The target is a DUF4180 domain-containing protein from Alphaproteobacteria, possibly a single domain of it, and the binder is an antibody Fv. All structures here are models, so every effect on binding is a prediction rather than a measurement. Numbering runs sequentially along each chain, not by an antibody scheme.

Target sequence: MTHLETLHDTPVLVFEAEGPKLDEHSVNDVLSEAWSADATWLAIPLERLAPGFLDLKTRMAGEVIQKFTNYRVGVAFVGDVTPWTGASTSLRDFVRESNRGRAVWFVLDRAEFEARLADTCASAT

Starting design: VH: QVQLQQSGPEDVKPGASVKISCKASGYSVSSDFQEFNWVKQSPGKGLEWLAHILIRGPKIYNPSLKSRATLTVDKSSSTVYLELRSLTSEDSSVYYCARKNLWDTTNAMEYWGQGTTVTVSS VL: DIVMTQTPSSLPVSLGDQASISCRSSQSLTDFYGNSYLEWYLQKPGQSPKLLIYKASNRFSGVPDRFSGSGSGTDFTLKISRVEAEDLGIYYCFQTFQLPYTFGAGTKLELK

The two are predicted to dock like this:
Amino acid sequence: MTHLETLHDTPVLVFEAEGPKLDEHSVNDVLSEAWSADATWLAIPLERLAPGFLDLKTRMAGEVIQKFTNYRVGVAFVGDVTPWTGASTSLRDFVRESNRGRAVWFVLDRAEFEARLADTCASAT
Amino acid sequence: QVQLQQSGPEDVKPGASVKISCKASGYSVSSDFQEFNWVKQSPGKGLEWLAHILIRGPKIYNPSLKSRATLTVDKSSSTVYLELRSLTSEDSSVYYCARKNLWDTTNAMEYWGQGTTVTVSS
Amino acid sequence: DIVMTQTPSSLPVSLGDQASISCRSSQSLTDFYGNSYLEWYLQKPGQSPKLLIYKASNRFSGVPDRFSGSGSGTDFTLKISRVEAEDLGIYYCFQTFQLPYTFGAGTKLELK
């Protein structure tokens, strides 16, 4: 379940909490949906992430994120990641570095995503 | 077998434009997840990645092209085109197309066309 | 842009020698999950480039097992355990971690 929203002049494909899990097998379907909707950003709740997505040993998130990067689709993972970052300093560092960039964000909630997106649009004037 | 057939050599003057084609043929060639890449090889120099396109997806260009390039696709014939404008002698090169399949775990340029030689001479 | 530096630029060998080609990137090509976005291509005289290695260490289908890729981060190596005549040509490393994608300048493997 997804729907398209325009947030701060940016077409965002918003994922609902129920639906297929994102992994290295389903990422092409997500890309196809984003292209069909002309979306340049994805907002994906943590509930939509496959088991092991944020586990460094699976390498799953890296491959998925790299595909989004290769096609210049921004992604925001929405939800509380402290259960994972509390257990992994490497993941914590990745989340911090990602959040300093313009393309991959880990945000607590929808309000934080919208605020970041607004700041990015204001800077591009 | 999957094959990439490119258009023939081009001999043009500075300032002109050229349009190079790359046609995919063989089994199962009509997939929206086939990424076509263009790669330039100048005389005495190595390889430079220029751009990629999915037949039904985004077009991504190397900034080194300085907006002189346009990628187009004819989905019905599985043909991708690279147009280069405002040519100079620095554009004299062999231009390759290469294909990546996003469904394969390889996810790399597995198949290459034969190359198209472009000569820009005054 | 990520700069890819290959050494040596020319590698003269005798058939049967072991060969080793280095590729160094200006930034890490390895993500926080340990995936390395580095490929190796061989271009034989008069031919198009051909894929040898993907994801730093995986041999592409049909590539002889005398070819091996290794490395992570910024340092990668292609090794040929016993060079054969069909291995001669120019070897290129290629990164797909960050747009624009970039090749190394090439290493020419040639007979002494």

The starting Fv sits on a largely helical surface. VH E35, H52, L54, P58, I60 and L102 gather around target Y71, while VH F33 lies against target N28, S32 and W35. In CDR-L1, VL F32 rests on target D93 and F94, and VL Y33 fits among target L56, R59, A61, G62 and F94. CDR-L3 covers the middle, hydrogen bonding to target Q66 and N70. Each mutant is compared with the parent, the best design up to that point.

## Mutant 1: VL F32I and Y33L

With VL F32I and Y33L together, computed binding goes down sharply. The mutant cannot be placed reliably on the target. Both original rings touch target F94, and smaller aliphatic side chains may cover this patch poorly, though the swaps' effects cannot be separated.

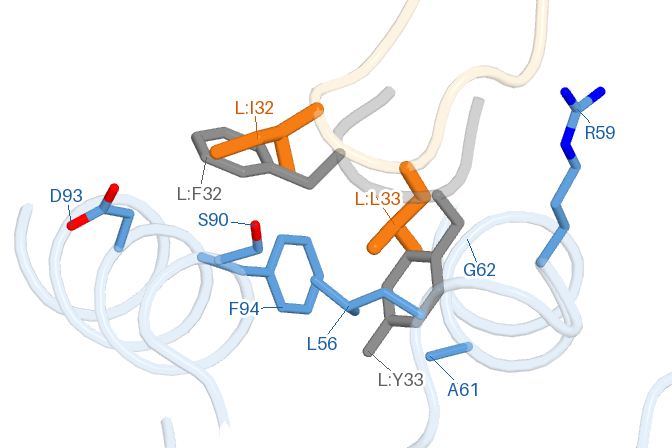
VL F32I and Y33L near target L56, R59, D93 and F94, with old side chains gray, new ones orange and target residues blue. Each close-up shows one of several predicted models, with close polar atoms joined by dashes; some don't hold up in repeat predictions, and the text doesn't count them.

## Mutant 2: VL Y37Q

VL Y37Q is predicted to destabilize the complex severely. In the parent, the tyrosine hydrogen bonds to the backbone of target G62 and leans on Q66; the mutant has no dependable binding mode. Glutamine can hydrogen bond too, but probably lacks the reach and flat surface to do both jobs.

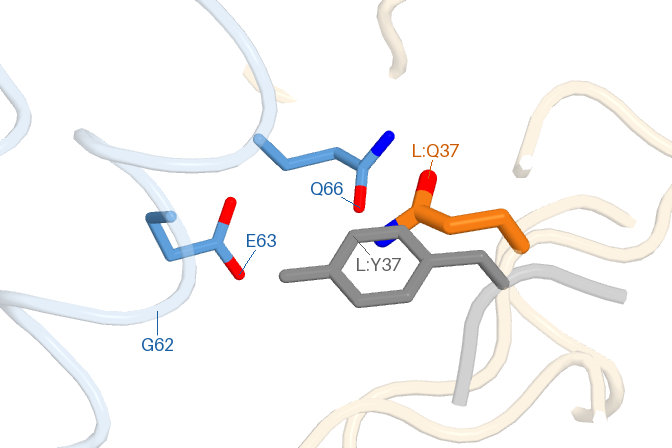
VL Y37Q beside target G62, E63 and Q66.

## Mutant 3: VH I60Y and VL F32W

The pair VH I60Y and VL F32W is expected to enhance affinity. The larger VL W32 keeps target D93 and F94 and extends to E97, while VH Y60 keeps target R72 but leaves Y71. CDR-L3 also adjusts: VL T96 gains a backbone hydrogen bond to target N70, VL Y101 trades its bond to N70 for packing, and VL F97 settles against target Q66. Broader aromatic coverage may explain the gain, but neither swap is tested alone. Both are carried forward.

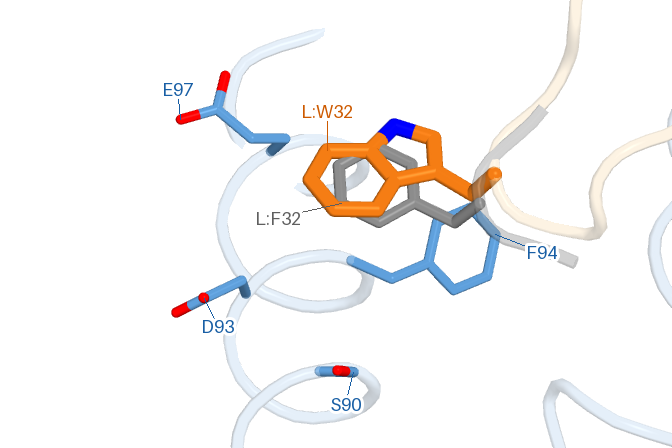
VL F32W beside target S90, D93, F94 and E97.

## Mutant 4: VH H52K and K100I

Combining VH H52K with K100I sends computed binding far down. Where histidine lay against target Y71, lysine only grazes N70 and Y71, and VH I100 loses its predecessor's faint touch on Y71. VH E35 and P58 stop packing against that tyrosine, and VL L99 leaves target R72. VH Y60 gains packing and a hydrogen bond at Y71, but the enclosure around the ring appears to loosen overall.

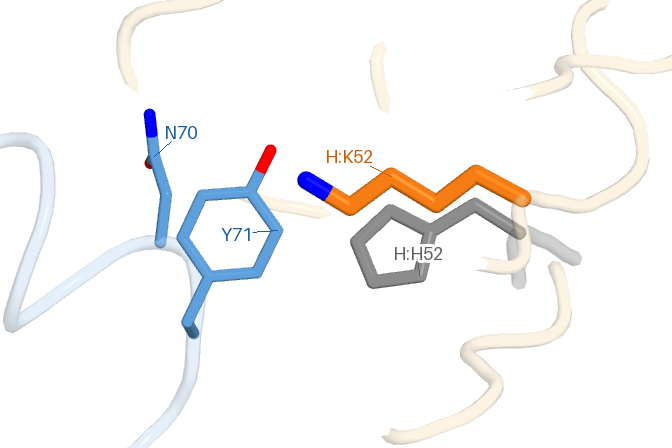
VH H52K next to target N70 and Y71.

## Mutant 5: VH G57N

VH G57N is expected to reduce affinity greatly. Either residue merely brushes target W35, and the only loss is the contact of VH P58 with target Y71, which hardly explains so large an effect. CDR-H2 may need a backbone shape that glycine adopts most easily.

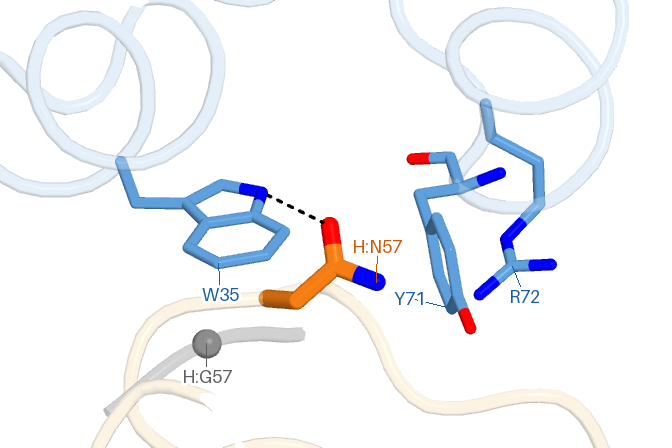
VH G57N near target W35, Y71 and R72.

## Mutant 6: VL F97E

Computed binding drops steeply with VL F97E. The phenylalanine packs against target Q66 and bonds to it through the backbone, whereas the glutamate mutant finds no convincing position. Since glutamate could make the same backbone bond, the lost ring or added charge is the likelier cause.

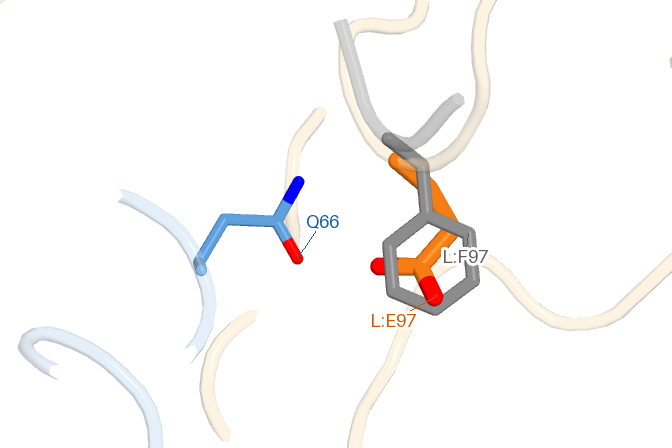
VL F97E beside target Q66.

## Mutant 7: VH G57E and VL G34Y

Together, VH G57E and VL G34Y are predicted to destabilize the complex strongly. VH E57 still only skims target W35, and VL Y34 makes a backbone hydrogen bond to target R59, which the glycine scarcely touches in this parent. These contacts do not account for the decline. Loop strain is plausible, and would agree with VH G57N.

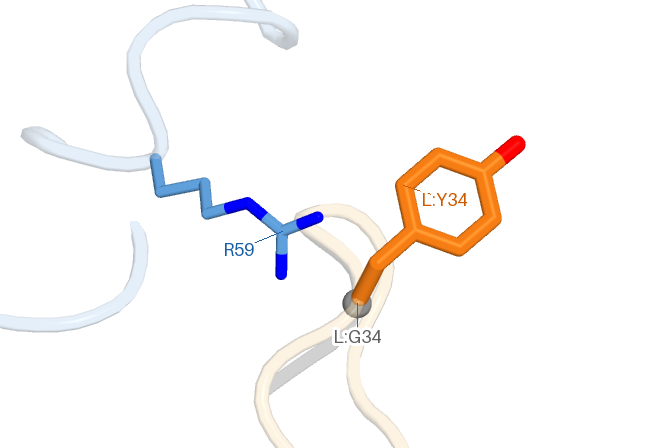
VL G34Y next to target R59.

## Mutant 8: VL Y33L and T96D

A large loss of affinity is expected from VL Y33L with T96D. The modeled placement becomes uncertain. Leucine removes the ring lodged between target L56, R59 and F94, while aspartate puts a charge where the VL backbone bonds to target N70. Either could be responsible.

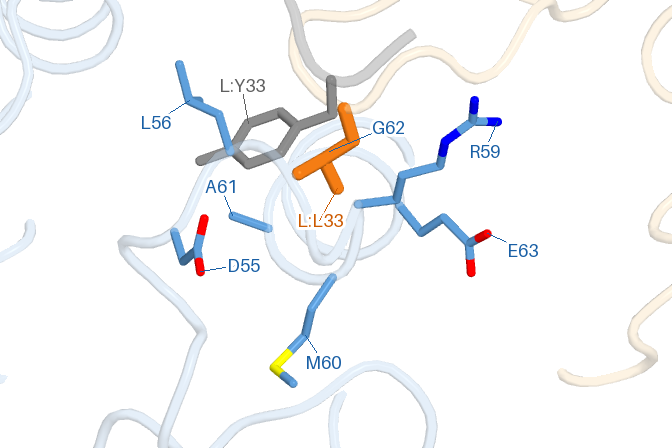
VL Y33L laid onto the parent's pose, near target L56, R59, A61 and G62.

## Mutant 9: VL Y33N and N35K

For VL Y33N with N35K, computed binding falls a long way. No trustworthy pose emerges. A small polar asparagine seems ill suited to the tyrosine's partly hydrophobic site, and lysine brings positive charge to a position that lies against target R59.

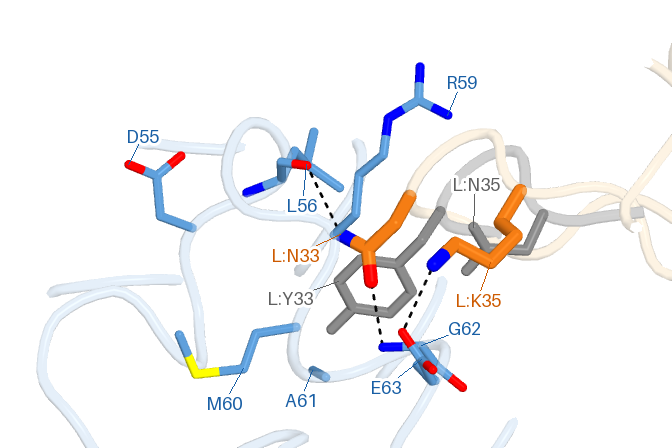
VL Y33N and N35K near target L56, R59, G62 and E63.

## Mutant 10: VL Y33F

VL Y33F is predicted to stabilize the complex. Phenylalanine keeps the contacts with target L56, R59, A61, G62 and F94, and VL L99 gains one with target N70. Only the hydroxyl is removed, and it makes no hydrogen bond to the target in the parent, so the site probably prefers a wholly nonpolar ring. This mutant becomes the parent.

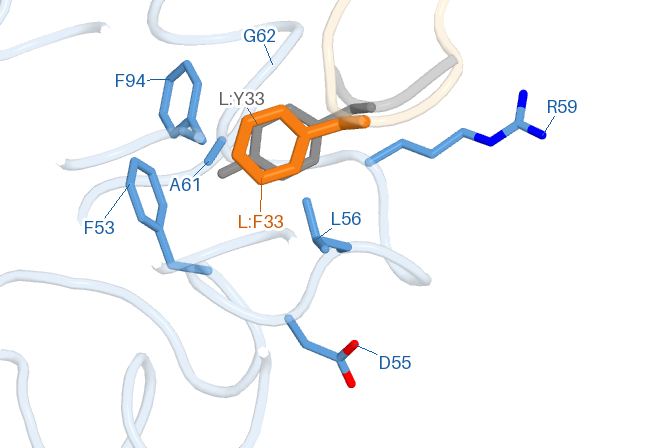
VL Y33F among target F53, L56, R59, A61, G62 and F94.

## Mutant 11: VH E35T and P58A

Swapping in VH E35T and P58A is expected to reduce affinity drastically. The model no longer settles on a credible complex. Threonine is probably too short to replace the glutamate's hydrogen bond to target Y71, and alanine lacks the rigid ring that rests on target W35 and Y71. Their separate shares are unknown.

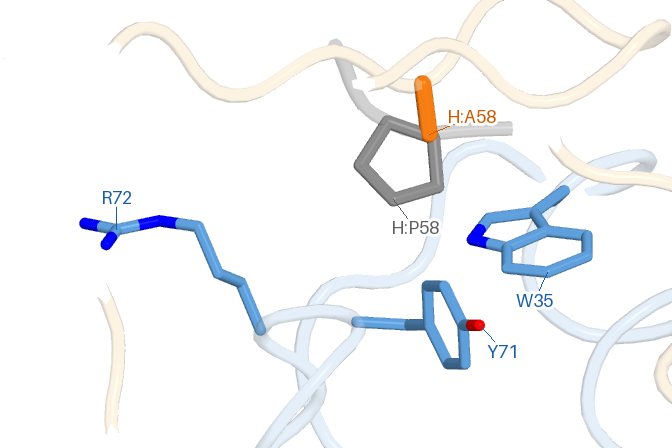
VH P58A near target W35, Y71 and R72.

## Mutant 12: VL N35V

VL N35V makes computed binding go down substantially. Valine still packs against target R59 but cannot make asparagine's hydrogen bond to its backbone. VL F33 picks up a backbone bond to R59 as VL G34 loses one, while VL T96 loses its bond to target N70 and VL F97 its packing on target Q66. The amide thus appears to anchor more than its own loop.

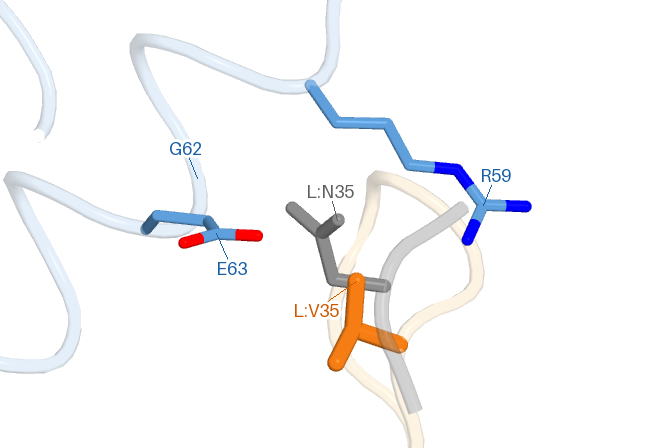
VL N35V beside target R59, G62 and E63.

## Mutant 13: VL Y101H

VL Y101H leaves computed binding essentially unchanged. Histidine hydrogen bonds to target N70 where tyrosine packed against it. Meanwhile the backbone bond of VL T96 moves from target N70 to Q66, and VL F97 stops packing on Q66. Gains and losses seem to cancel, and the parent is retained.

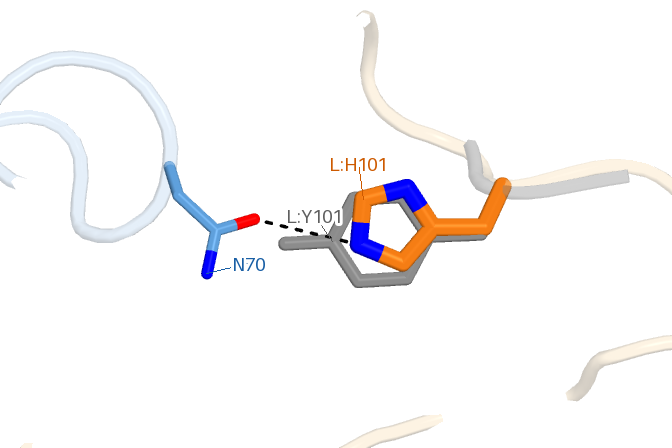
VL Y101H next to target N70.

## Mutant 14: VH P58L

VH P58L is predicted to destabilize the complex. Leucine stays on target Y71 but loses W35, although VH F33 gains contact there. Proline's compact ring may fit between these aromatic residues better, or help hold CDR-H2 in shape.

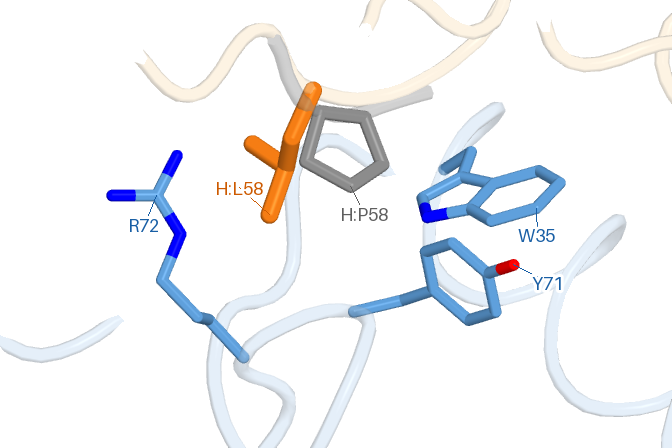
VH P58L near target W35, Y71 and R72.

## Mutant 15: VH H52Y and W103E

With VH H52Y and W103E, computed binding goes up. VH Y52 keeps the packing against target Y71 and adds a hydrogen bond to the backbone of N70. VH E103 gives up tryptophan's contacts with target N28 and D29, only brushing N28. VH R56 now lies on target W35 and hydrogen bonds to S32 and S36, while VH P58 leaves target Y71. The new bonds plausibly outweigh the lost packing, and both swaps enter the parent.

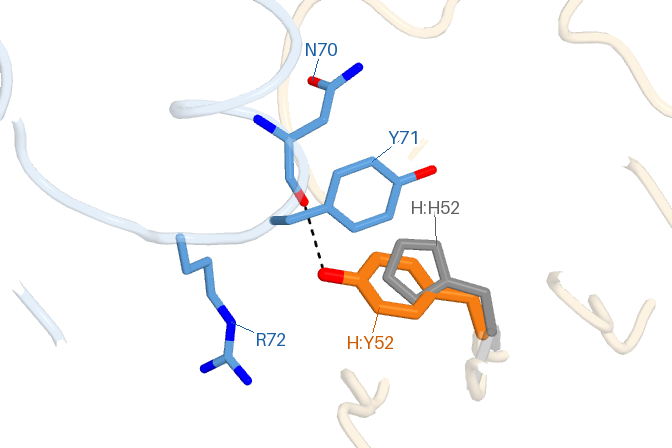
VH H52Y beside target N70, Y71 and R72.

## Mutant 16: VH Y52H

The reversal VH Y52H is expected to reduce affinity. Histidine still meets target Y71 but no longer bonds to the N70 backbone. VH R56 loses its bond to target S32 and its packing on W35, although VH P58 returns to target Y71. Because VH E103 stays in place, this isolates a benefit from the tyrosine, probably through its longer reach.

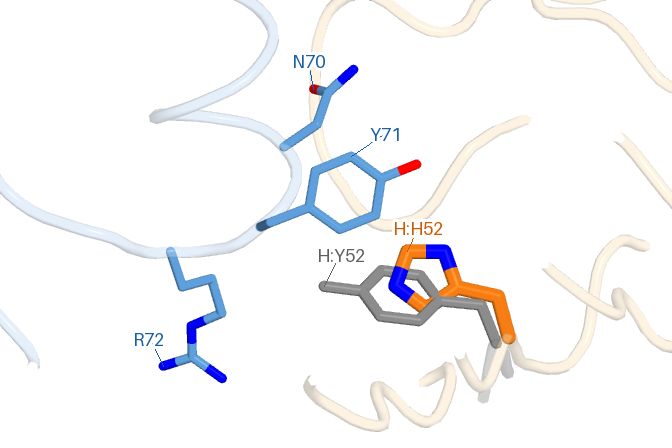
VH Y52H beside target N70, Y71 and R72.

## Mutant 17: VH P58V and VL F33L

VH P58V with VL F33L is predicted to destabilize the complex markedly. Its docking is left in doubt. The swaps remove the proline on target W35 and the ring beside target L56 and F94. Each mutant with leucine at VL 33 fares badly, but always with a second swap, so the blame remains shared.

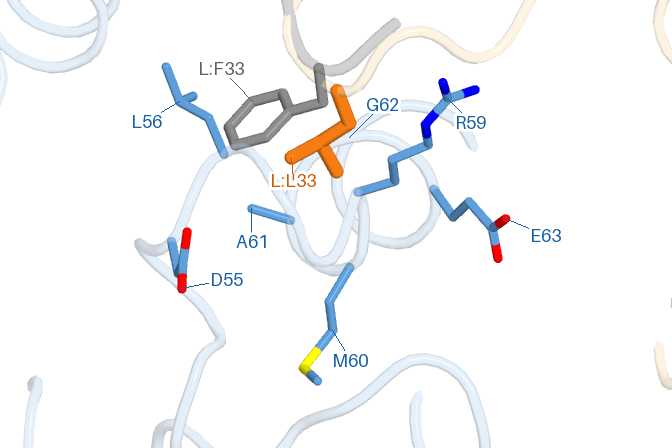
VL F33L laid onto the parent's pose, near target L56, R59, A61 and G62.

## The final design and what the target wants

The best design is mutant 15, which carries VH H52Y, I60Y and W103E with VL F32W and Y33F. Its modeled interface is confident, and its predicted binding is far better than that of the start.

Final design: VH: QVQLQQSGPEDVKPGASVKISCKASGYSVSSDFQEFNWVKQSPGKGLEWLAYILIRGPKYYNPSLKSRATLTVDKSSSTVYLELRSLTSEDSSVYYCARKNLEDTTNAMEYWGQGTTVTVSS VL: DIVMTQTPSSLPVSLGDQASISCRSSQSLTDWFGNSYLEWYLQKPGQSPKLLIYKASNRFSGVPDRFSGSGSGTDFTLKISRVEAEDLGIYYCFQTFQLPYTFGAGTKLELK

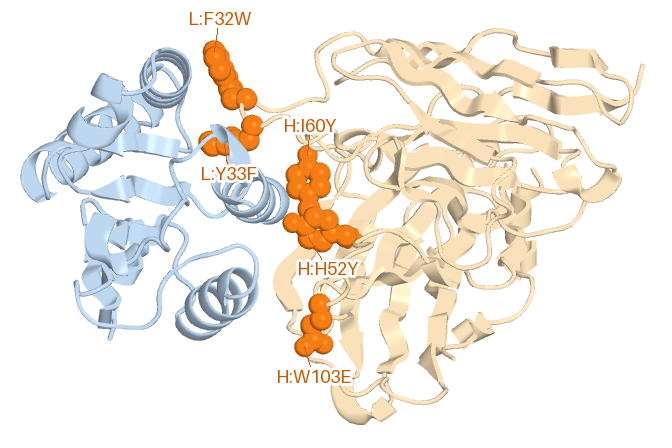
The whole final complex, with the target pale blue, the binder pale orange and side chains that differ from the start as orange spheres.

The predictions favor aromatic rings around target F94: phenylalanine at VL 33 and, on paired evidence only, tryptophan at VL 32. Along target R59 to Q66, they favor the backbone-binding side chains of VL N35 and Y37, and the ring of VL F97. VL 101 accepts either tyrosine or histidine.

Around target N70 and Y71, they favor tyrosine at VH 52, with VH E35 bonding to Y71 and VH L54 and L102 packing against it. VH R56 reaches target S32, W35 and S36, supported by glycine and proline at VH 57 and 58. VH Y60 and E103 are compatible with this interface, but their own contributions are unresolved.

The models argue against replacing VH G57 or P58, removing the hydrogen bonding groups at VL 35 and 37, or putting glutamate at VL 97. Less directly, they also disfavor a small or nonaromatic side chain at VL 33.